Interviewer: The target is the PTS system glucose-specific EIIA component from Oceanobacillus iheyensis: MFKNLFKIKEREPKEITVVAPITGEIIPLEEVPDPVFAQKMMGEGVAVKPANGEVISPVDGEVKLVFQTKHAIIVEAENNAEILIHIGLDTVNLEGEGFTAHVKDGDIVKVGDKLMSFDIATIEEKATSSITPIIISNTDNVREVKNIKVTEVTAGENQILQVIN

The starting design is a 93-residue minibinder: EKKTLTGKVELTDEQVDKLKKKQLVTPAIPLKDDDGKSWVALAILDNDDDKAKDLTKGEVTIKEKDKPNTFEGTITFKKGKVKVWGNAVRRNR

Predicted starting complex, target first:
Amino acid sequence: MFKNLFKIKEREPKEITVVAPITGEIIPLEEVPDPVFAQKMMGEGVAVKPANGEVISPVDGEVKLVFQTKHAIIVEAENNAEILIHIGLDTVNLEGEGFTAHVKDGDIVKVGDKLMSFDIATIEEKATSSITPIIISNTDNVREVKNIKVTEVTAGENQILQVIN
Amino acid sequence: EKKTLTGKVELTDEQVDKLKKKQLVTPAIPLKDDDGKSWVALAILDNDDDKAKDLTKGEVTIKEKDKPNTFEGTITFKKGKVKVWGNAVRRNR
Repeated sequence: MFKNLFKIKEREPKEITVVAPITGEIIPLEEVPDPVFAQKMMGEGVAVKPANGEVISPVDGEVKLVFQTKHAIIVEAENNAEILIHIGLDTVNLEGEGFTAHVKDGDIVKVGDKLMSFDIATIEEKATSSITPIIISNTDNVREVKNIKVTEVTAGENQILQVIN
Repeated sequence: EKKTLTGKVELTDEQVDKLKKKQLVTPAIPLKDDDGKSWVALAILDNDDDKAKDLTKGEVTIKEKDKPNTFEGTITFKKGKVKVWGNAVRRNR
């Protein structure tokens, strides 16, 4: 009889830490110039004013959705929190111009894995802003989102949110 | 099988103006599924009907596509319909 049944692989953490998915400056969510995010209609979180166009996974988990127009992506963390990374504001209107996806729905990812690349110059020329909300888009199990105090972040290095379910 | 989400939307004057100019409008729309569970759509409204008028208040009906959390449907205004597509997520208030 095999003992791997007593495994270890069925633990789900009750809380996870979200690292910065983009290098740049933290913008409090209420200061984002888009009421959908500033009024927390999509959930709690922060935003980043990006310094470059690389997006990495902020958690270990699974890519739940790459939006059709590639301006946003949802990653599901191991505690089932869903992290929405919405690249720029009004960027759906670019219809995919300036975005490159490096993952697809269902891909398993770890912190630091490349998710998306975007062209900051294109977004700042043709969209409203490059400010990028990072939102916990609520699940039935998420009880608290804590913002970690930080002003400048490097992708994959700084912790920005703590999510408790 | 596939979820249907329904709700109401009221657009701002700026959003209505954008629709009249054939620009895409991207509201967040609170919706309910058939079980009464709450969703929020990051909707994309595309008005390709030159005759649609009175675009302030509408009734939204969207249906899940084959890809999870991906939806399409219409907003029915008093005098016309506008296409809506995009993504929705469950909301725990």

What is the site like?

Designer: The target offers nonpolar side chains, including Met42, Leu65, Phe67, Ile74 and Val92, alongside polar ones such as Glu82, Ser137, Thr139 and Asp140. All structures and binding effects here are computed predictions, not experimental findings.

Interviewer: What would you expect the binder mutations Leu24 to His and Arg91 to Gln to do to binding?

Designer: Probably weaken it, by prediction. Both sit in loops, but neither this variant nor the start has a reliable placement on the target, so contacts cannot explain it. The start remains the working design.

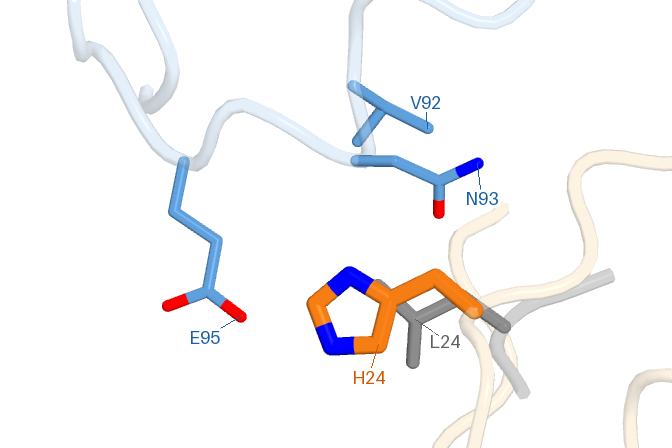
Leu24 to His near target Val92, Asn93 and Glu95, with the old side chain gray, the new one orange and target residues blue. Each close-up shows one of several predicted models, with close polar atoms joined by dashes; some don't hold up in repeat predictions, and the text doesn't count them.

Interviewer: Is Lys67 to Ile with Thr70 to Tyr an upgrade?

Designer: Yes, a large predicted upgrade, and both are kept. The binder now docks credibly, with Tyr70, on its fifth strand, against target Leu65, while loop residue Ile67 has no steady partner. A ring covering a leucine is a plausible reason, but neither mutation is tested alone.

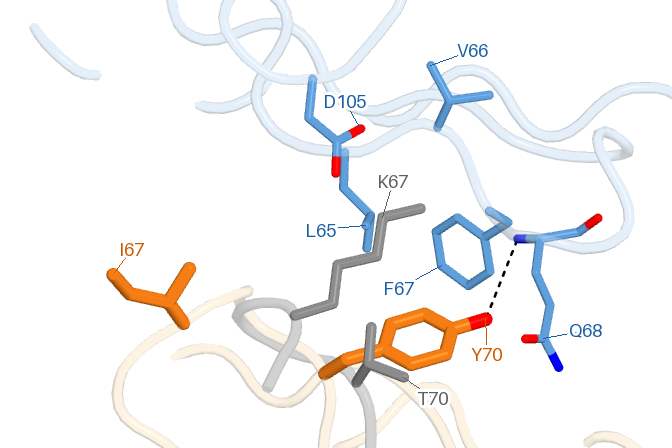
Lys67 to Ile and Thr70 to Tyr, with target Leu65, Phe67 and Asp105.

Interviewer: After Asn87 to Tyr, does the binder hold the target more or less avidly?

Designer: Far more avidly, the predictions say, so it carries forward. On the sixth strand, Asn87 lies against target Leu65 and Ile74. Tyrosine meets target Phe67, Ile74 and Ser137 and hydrogen-bonds to Glu82 and Ser137. A ring tipped with a hydroxyl seems well suited to this boundary between nonpolar and polar surface.

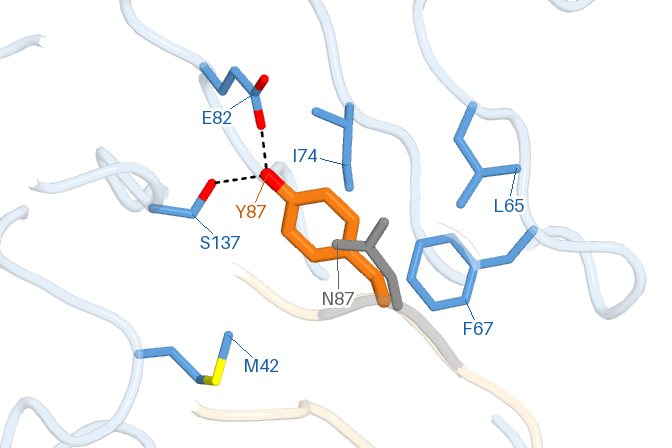
Asn87 to Tyr among target Phe67, Ile74, Glu82 and Ser137.

Interviewer: Describe the consequence of Trp85 to His.

Designer: Decline, predicted to be large, so tryptophan stays. From the sixth strand it spans target Phe67, Gln68 and Thr69, whereas histidine only grazes Gln68. Binder Tyr87 also loses target Phe67. The smaller, more polar ring apparently cannot cover this stretch.

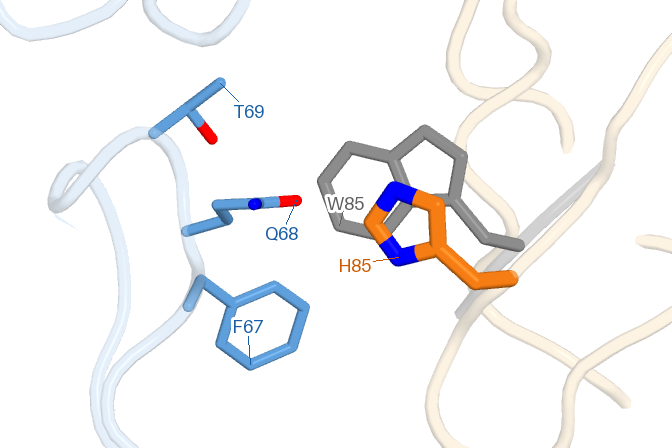
Trp85 to His beside target Phe67, Gln68 and Thr69.

Interviewer: What's the effect of Ile67 to Gly with Tyr70 to Val?

Designer: Neutral, as modelled, and the working design stands. Ile67, by now touching target Asp105, and Tyr70, on target Leu65, give way to residues with no steady contact. New contacts elsewhere, such as binder Leu42 with target Leu84, may compensate.

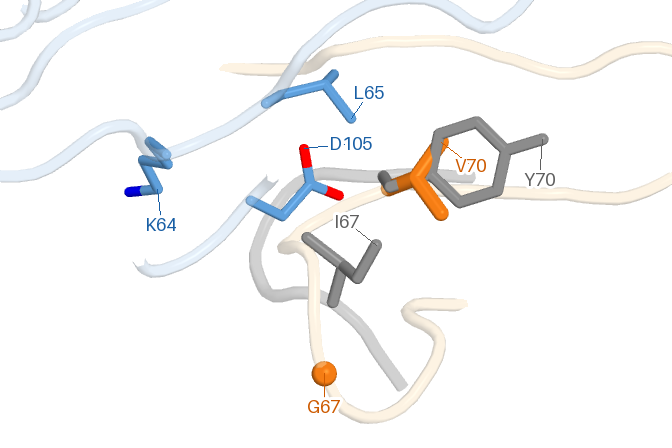
Ile67 to Gly and Tyr70 to Val near target Lys64, Leu65 and Asp105.

Interviewer: What should Thr26 to Met do to binding strength, if anything?

Designer: Nothing much is expected, and it is not adopted. This second-strand position trades target Val92 for His71 and His86, while binder Asn69 loses its hydrogen bond to target Lys64. The longer reach seems merely to exchange contacts.

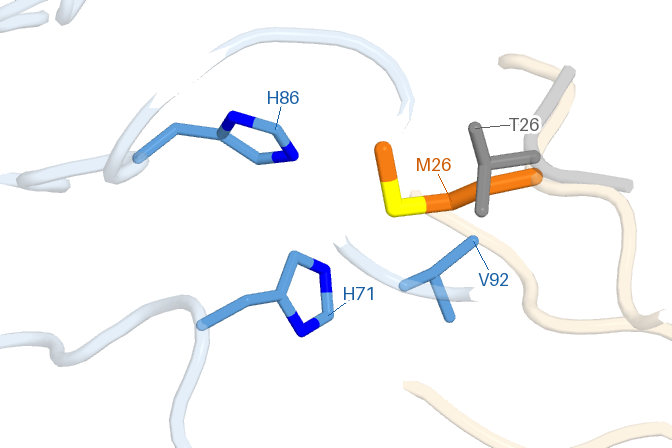
Thr26 to Met with target His71, His86 and Val92.

Interviewer: Is Leu24 to Gly with Arg90 to Ser an upgrade?

Designer: No, a steep predicted downgrade, and both are dropped. Leu24 rests on target Val92, its backbone hydrogen-bonded to Asn93, and sixth-strand Arg90 lies against target Asp140. The variant has no dependable docking. Losing either side chain, or loosening the loop with glycine, could be responsible.

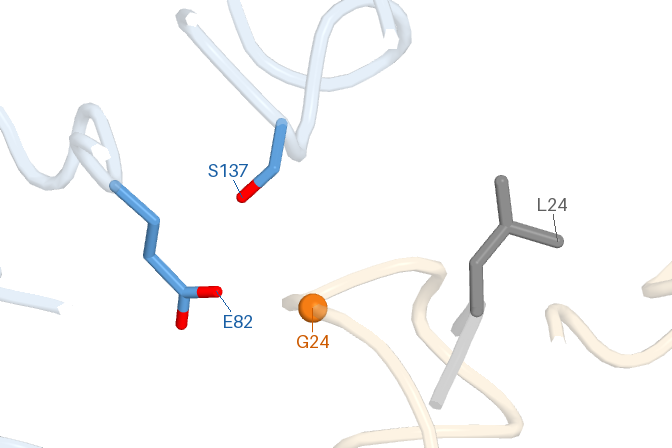
Leu24 to Gly, with the old binder laid onto the new pose and target Glu82 and Ser137 drawn.

Interviewer: After Leu24 to Pro and Asn69 to Gly, is binding more or less avid?

Designer: Apparently neither; predicted binding is about the same, and they are not kept. Proline retains target Val92 but, lacking an amide hydrogen, gives up the backbone bond to Asn93. Loop residue Gly69 loses the hydrogen bond to target Lys64, which bonds instead to binder Tyr87 and the Pro68 backbone, perhaps balancing things.

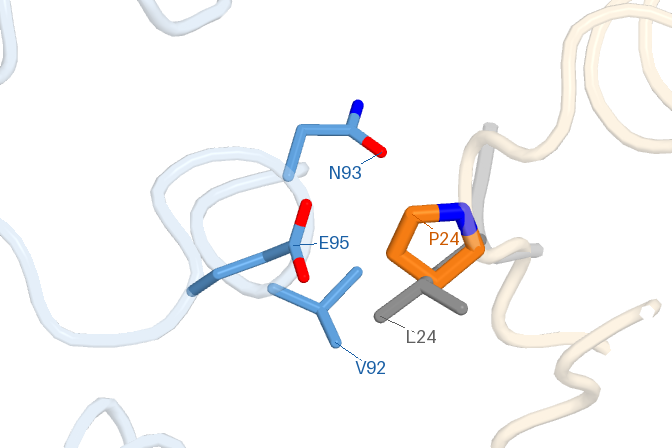
Leu24 to Pro beside target Val92, Asn93 and Glu95.

Interviewer: Sum up the variant with Ile62 to Leu and Val89 to Ser.

Designer: Improvement, by prediction, and both join the working design. On the sixth strand, serine keeps valine's contacts with target Ser137 and Asn138 and adds hydrogen bonds to Glu82 and Ser137. A hydroxyl plausibly suits that polar patch. Fourth-strand position 62 has no steady target contact either way, but could contribute through the fold.

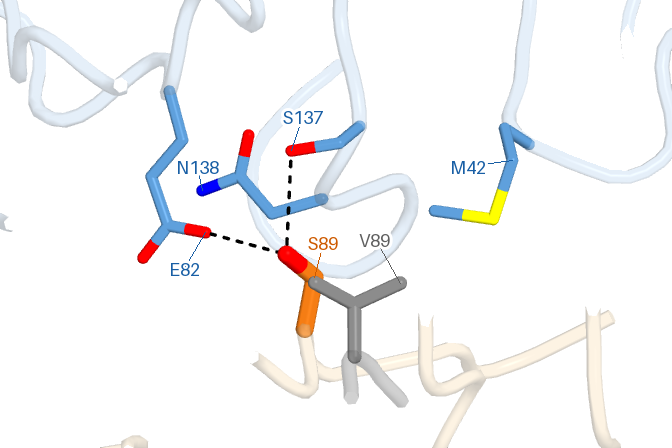
Val89 to Ser among target Met42, Glu82, Ser137 and Asn138.

Interviewer: What's the effect of Ile67 to Lys with Gly86 to Ala?

Designer: Negative, as computed, so neither stays. Position 67 leaves target Leu65, its current partner, for a salt bridge with Asp105. Sixth-strand position 86 still lacks a steady partner, but neighbouring Tyr87 loses close contact with target Leu65 and Glu82. The salt bridge may not repay that, though the two mutations cannot be separated.

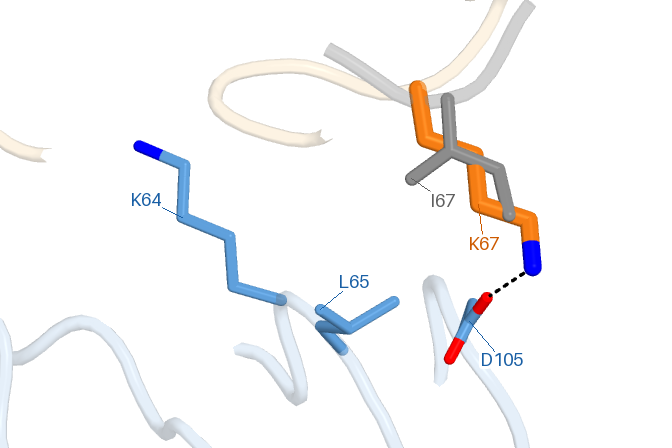
Ile67 to Lys near target Lys64, Leu65 and Asp105.

Interviewer: What would you expect from Val40 to Tyr with Asn92 to Arg?

Designer: Much weaker predicted binding, so both are set aside. Third-strand position 40 moves from target Met42 to Met41. In the terminal loop, Asn92's backbone bond to target Thr139 gives way to arginine bonds with the Thr139 and Asp140 backbone. Binder Ala28 loses target Met42 and binder Leu42 loses target Phe67, suggesting that added bulk disturbs the nonpolar fit.

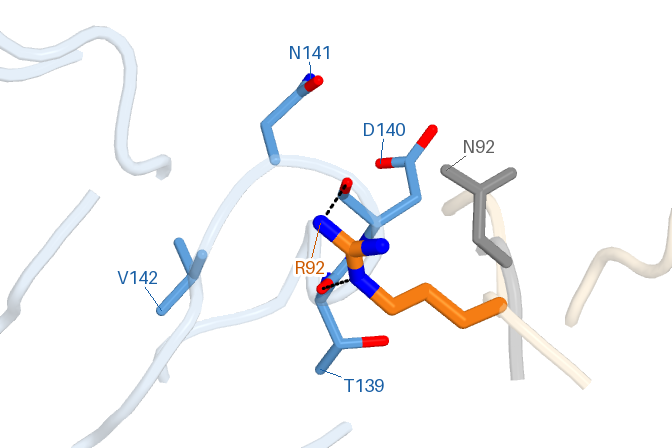
Asn92 to Arg with target Thr139, Asp140 and Val142.

Interviewer: Is Ala28 to Trp with Ala41 to Trp an upgrade on the working design?

Designer: No, a severe downgrade in the model, and the alanines remain. Second-strand Ala28 nestles against target Met41 and Met42, and third-strand Ala41 just brushes Met42. With two tryptophans, no convincing complex emerges. Presumably at least one has no room, at the interface or within the binder.

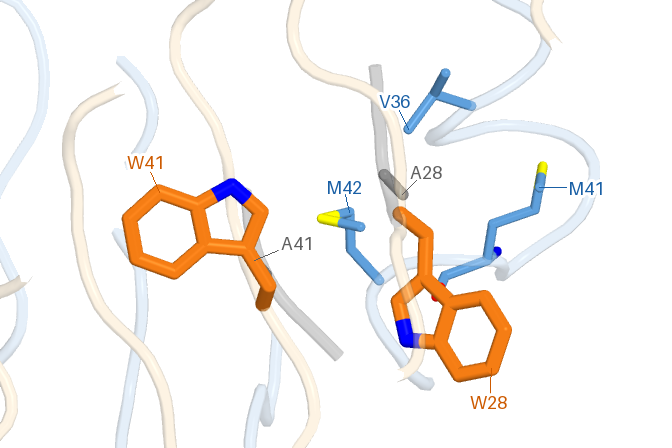
Ala28 to Trp and Ala41 to Trp near target Val36, Met41 and Met42.

Interviewer: After Pro27 to Leu, does it bind more or less avidly?

Designer: More avidly, by prediction, and leucine is kept. The contacts don't explain why: both residues only skim target Val36, and binder Lys18 loses its salt bridge to target Asp90. Replacing proline may let the second strand form more regularly.

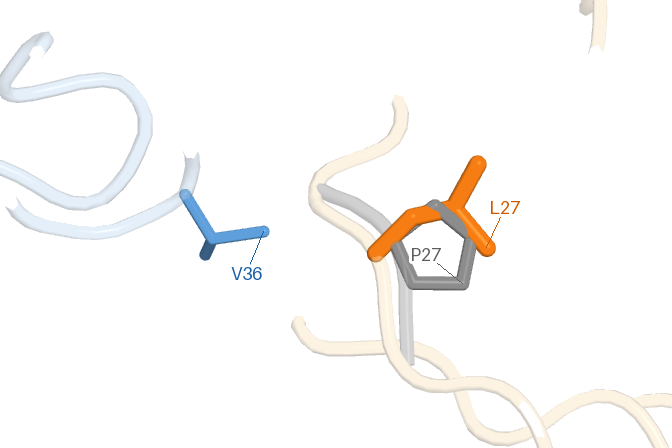
Pro27 to Leu beside target Val36.

Interviewer: Give me a verdict on Leu42 to Lys.

Designer: Decline, a sharp one as modelled, so leucine stays. From the third strand it touches target Met42, Phe67 and Leu84, while the lysine variant finds no trustworthy placement. Burying a charge among those nonpolar groups is likely too costly.

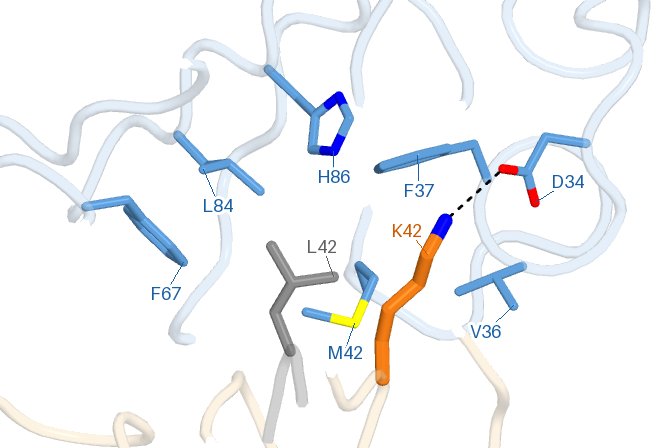
Leu42 to Lys among target Phe37, Met42, Phe67 and Leu84.

Interviewer: What's the effect of Tyr87 to Glu with Arg90 to Thr?

Designer: Strongly negative in the predictions, and neither is retained. Glutamate still reaches target Leu65, Phe67 and Ile74, but replaces the hydrogen bond to Glu82 with a nearby like charge. Threonine keeps the backbone pairing with target Thr139 but loses the salt bridge to Asp140. Both changes plausibly suit this acidic area poorly.

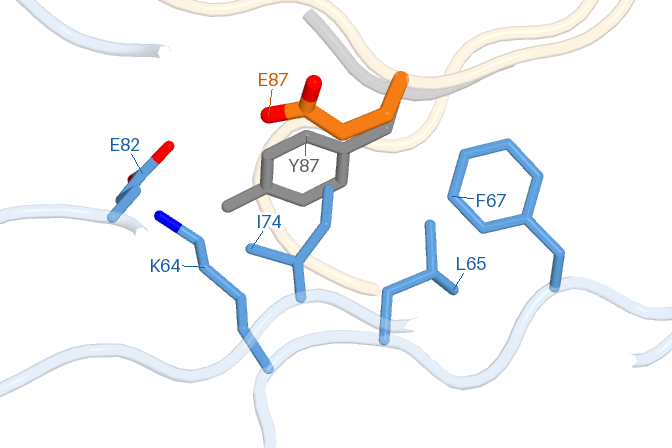
Tyr87 to Glu with target Leu65, Phe67, Ile74 and Glu82.

Interviewer: What should Trp85 to Phe with Asn92 to His do to binding?

Designer: Probably weaken it, though the prediction is uncertain, and the working design stands. Phenylalanine only glances off target Phe67, where tryptophan covers Phe67 through Thr69. Histidine touches target Thr139 without asparagine's hydrogen bonds, and binder Arg90 loses its backbone pairing there. Either mutation could matter.

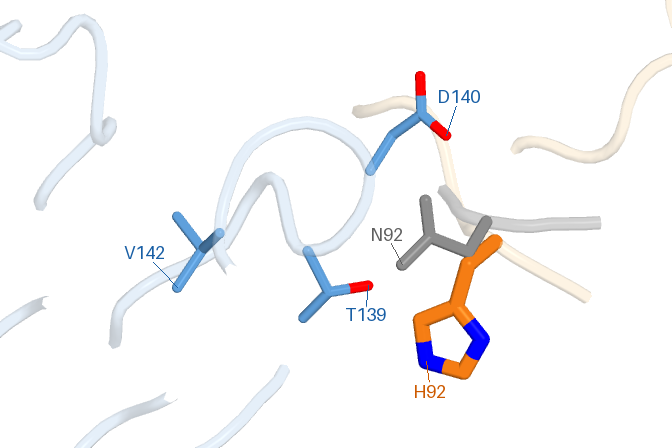
Asn92 to His near target Thr139, Asp140 and Val142.

Interviewer: Is Leu24 to Pro with Lys51 to Asp an upgrade?

Designer: No, a predicted downgrade, so both are discarded. Proline touches target Asn93 but loses leucine's backbone bond to it and the Val92 contact. Loop position 51 has no steady partner either way, and binder Arg90 loses its salt bridge. The earlier proline variant keeps Val92 and comes out level, so that contact, Asp51 or the changed background may account for the difference.

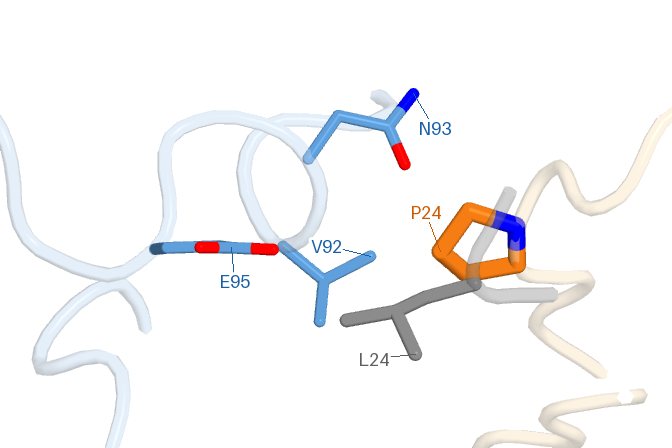
Leu24 to Pro with target Val92, Asn93 and Glu95.

Interviewer: After Thr26 to Leu, is binding more or less avid?

Designer: Neither, as far as the model shows, so threonine stays. Leucine turns faint contacts with target Val36 and Val92 into fuller ones and adds His71, while binder Arg90 loses its salt bridge to target Asp140. As with methionine, more nonpolar bulk here brings no evident gain.

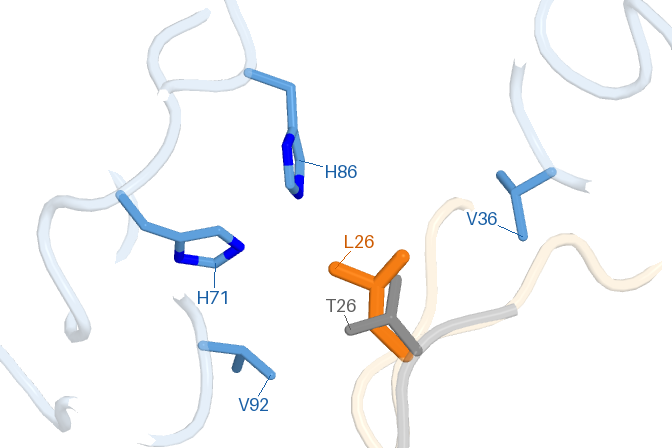
Thr26 to Leu among target Val36, His71, His86 and Val92.

Interviewer: Which design comes out best overall?

Designer: The one carrying Pro27 to Leu, Ile62 to Leu, Lys67 to Ile, Thr70 to Tyr, Asn87 to Tyr and Val89 to Ser. It has a confidently modelled interface and is predicted to bind far better than the start: EKKTLTGKVELTDEQVDKLKKKQLVTLAIPLKDDDGKSWVALAILDNDDDKAKDLTKGEVTLKEKDIPNYFEGTITFKKGKVKVWGYASRRNR

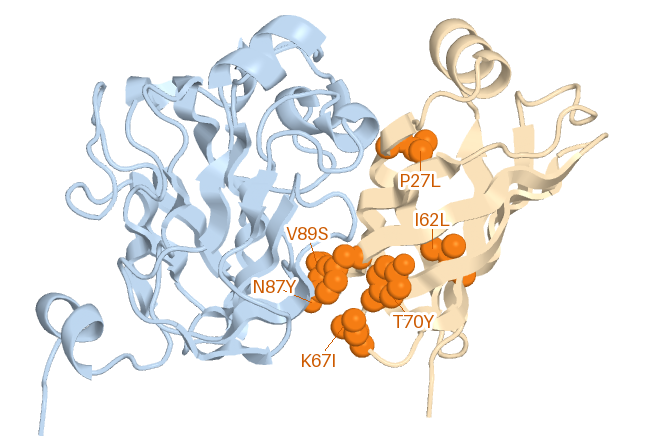
The whole final complex, with the target pale blue, the binder pale orange and side chains that differ from the start as orange spheres.

Interviewer: What does this target want from a binder?

Designer: The predictions favor a sheet that matches the target patch by patch. The clearest cases are a broad Trp85 over target Phe67 through Thr69, a nonpolar Leu42 against target Met42, Phe67 and Leu84, and Tyr87, covering nonpolar surface while bonding to target Glu82. Leucine is also preferred to proline at binder position 27.

Paired mutations give softer support to a hydroxyl at binder position 89, Arg90 opposite target Asp140, Asn92 bonding to target Thr139, and Leu24 on target Val92. Binder Ile67 and Tyr70 arrive with a large predicted gain, yet look replaceable once Tyr87 is present.

In the binder, the predictions disfavor lysine at 42 and a smaller ring at 85 and, on paired evidence, an acid at 87 and bulky aromatics around 28, 40 and 41. An added contact is no guarantee of better predicted binding, so weigh it against what the rest of the interface loses.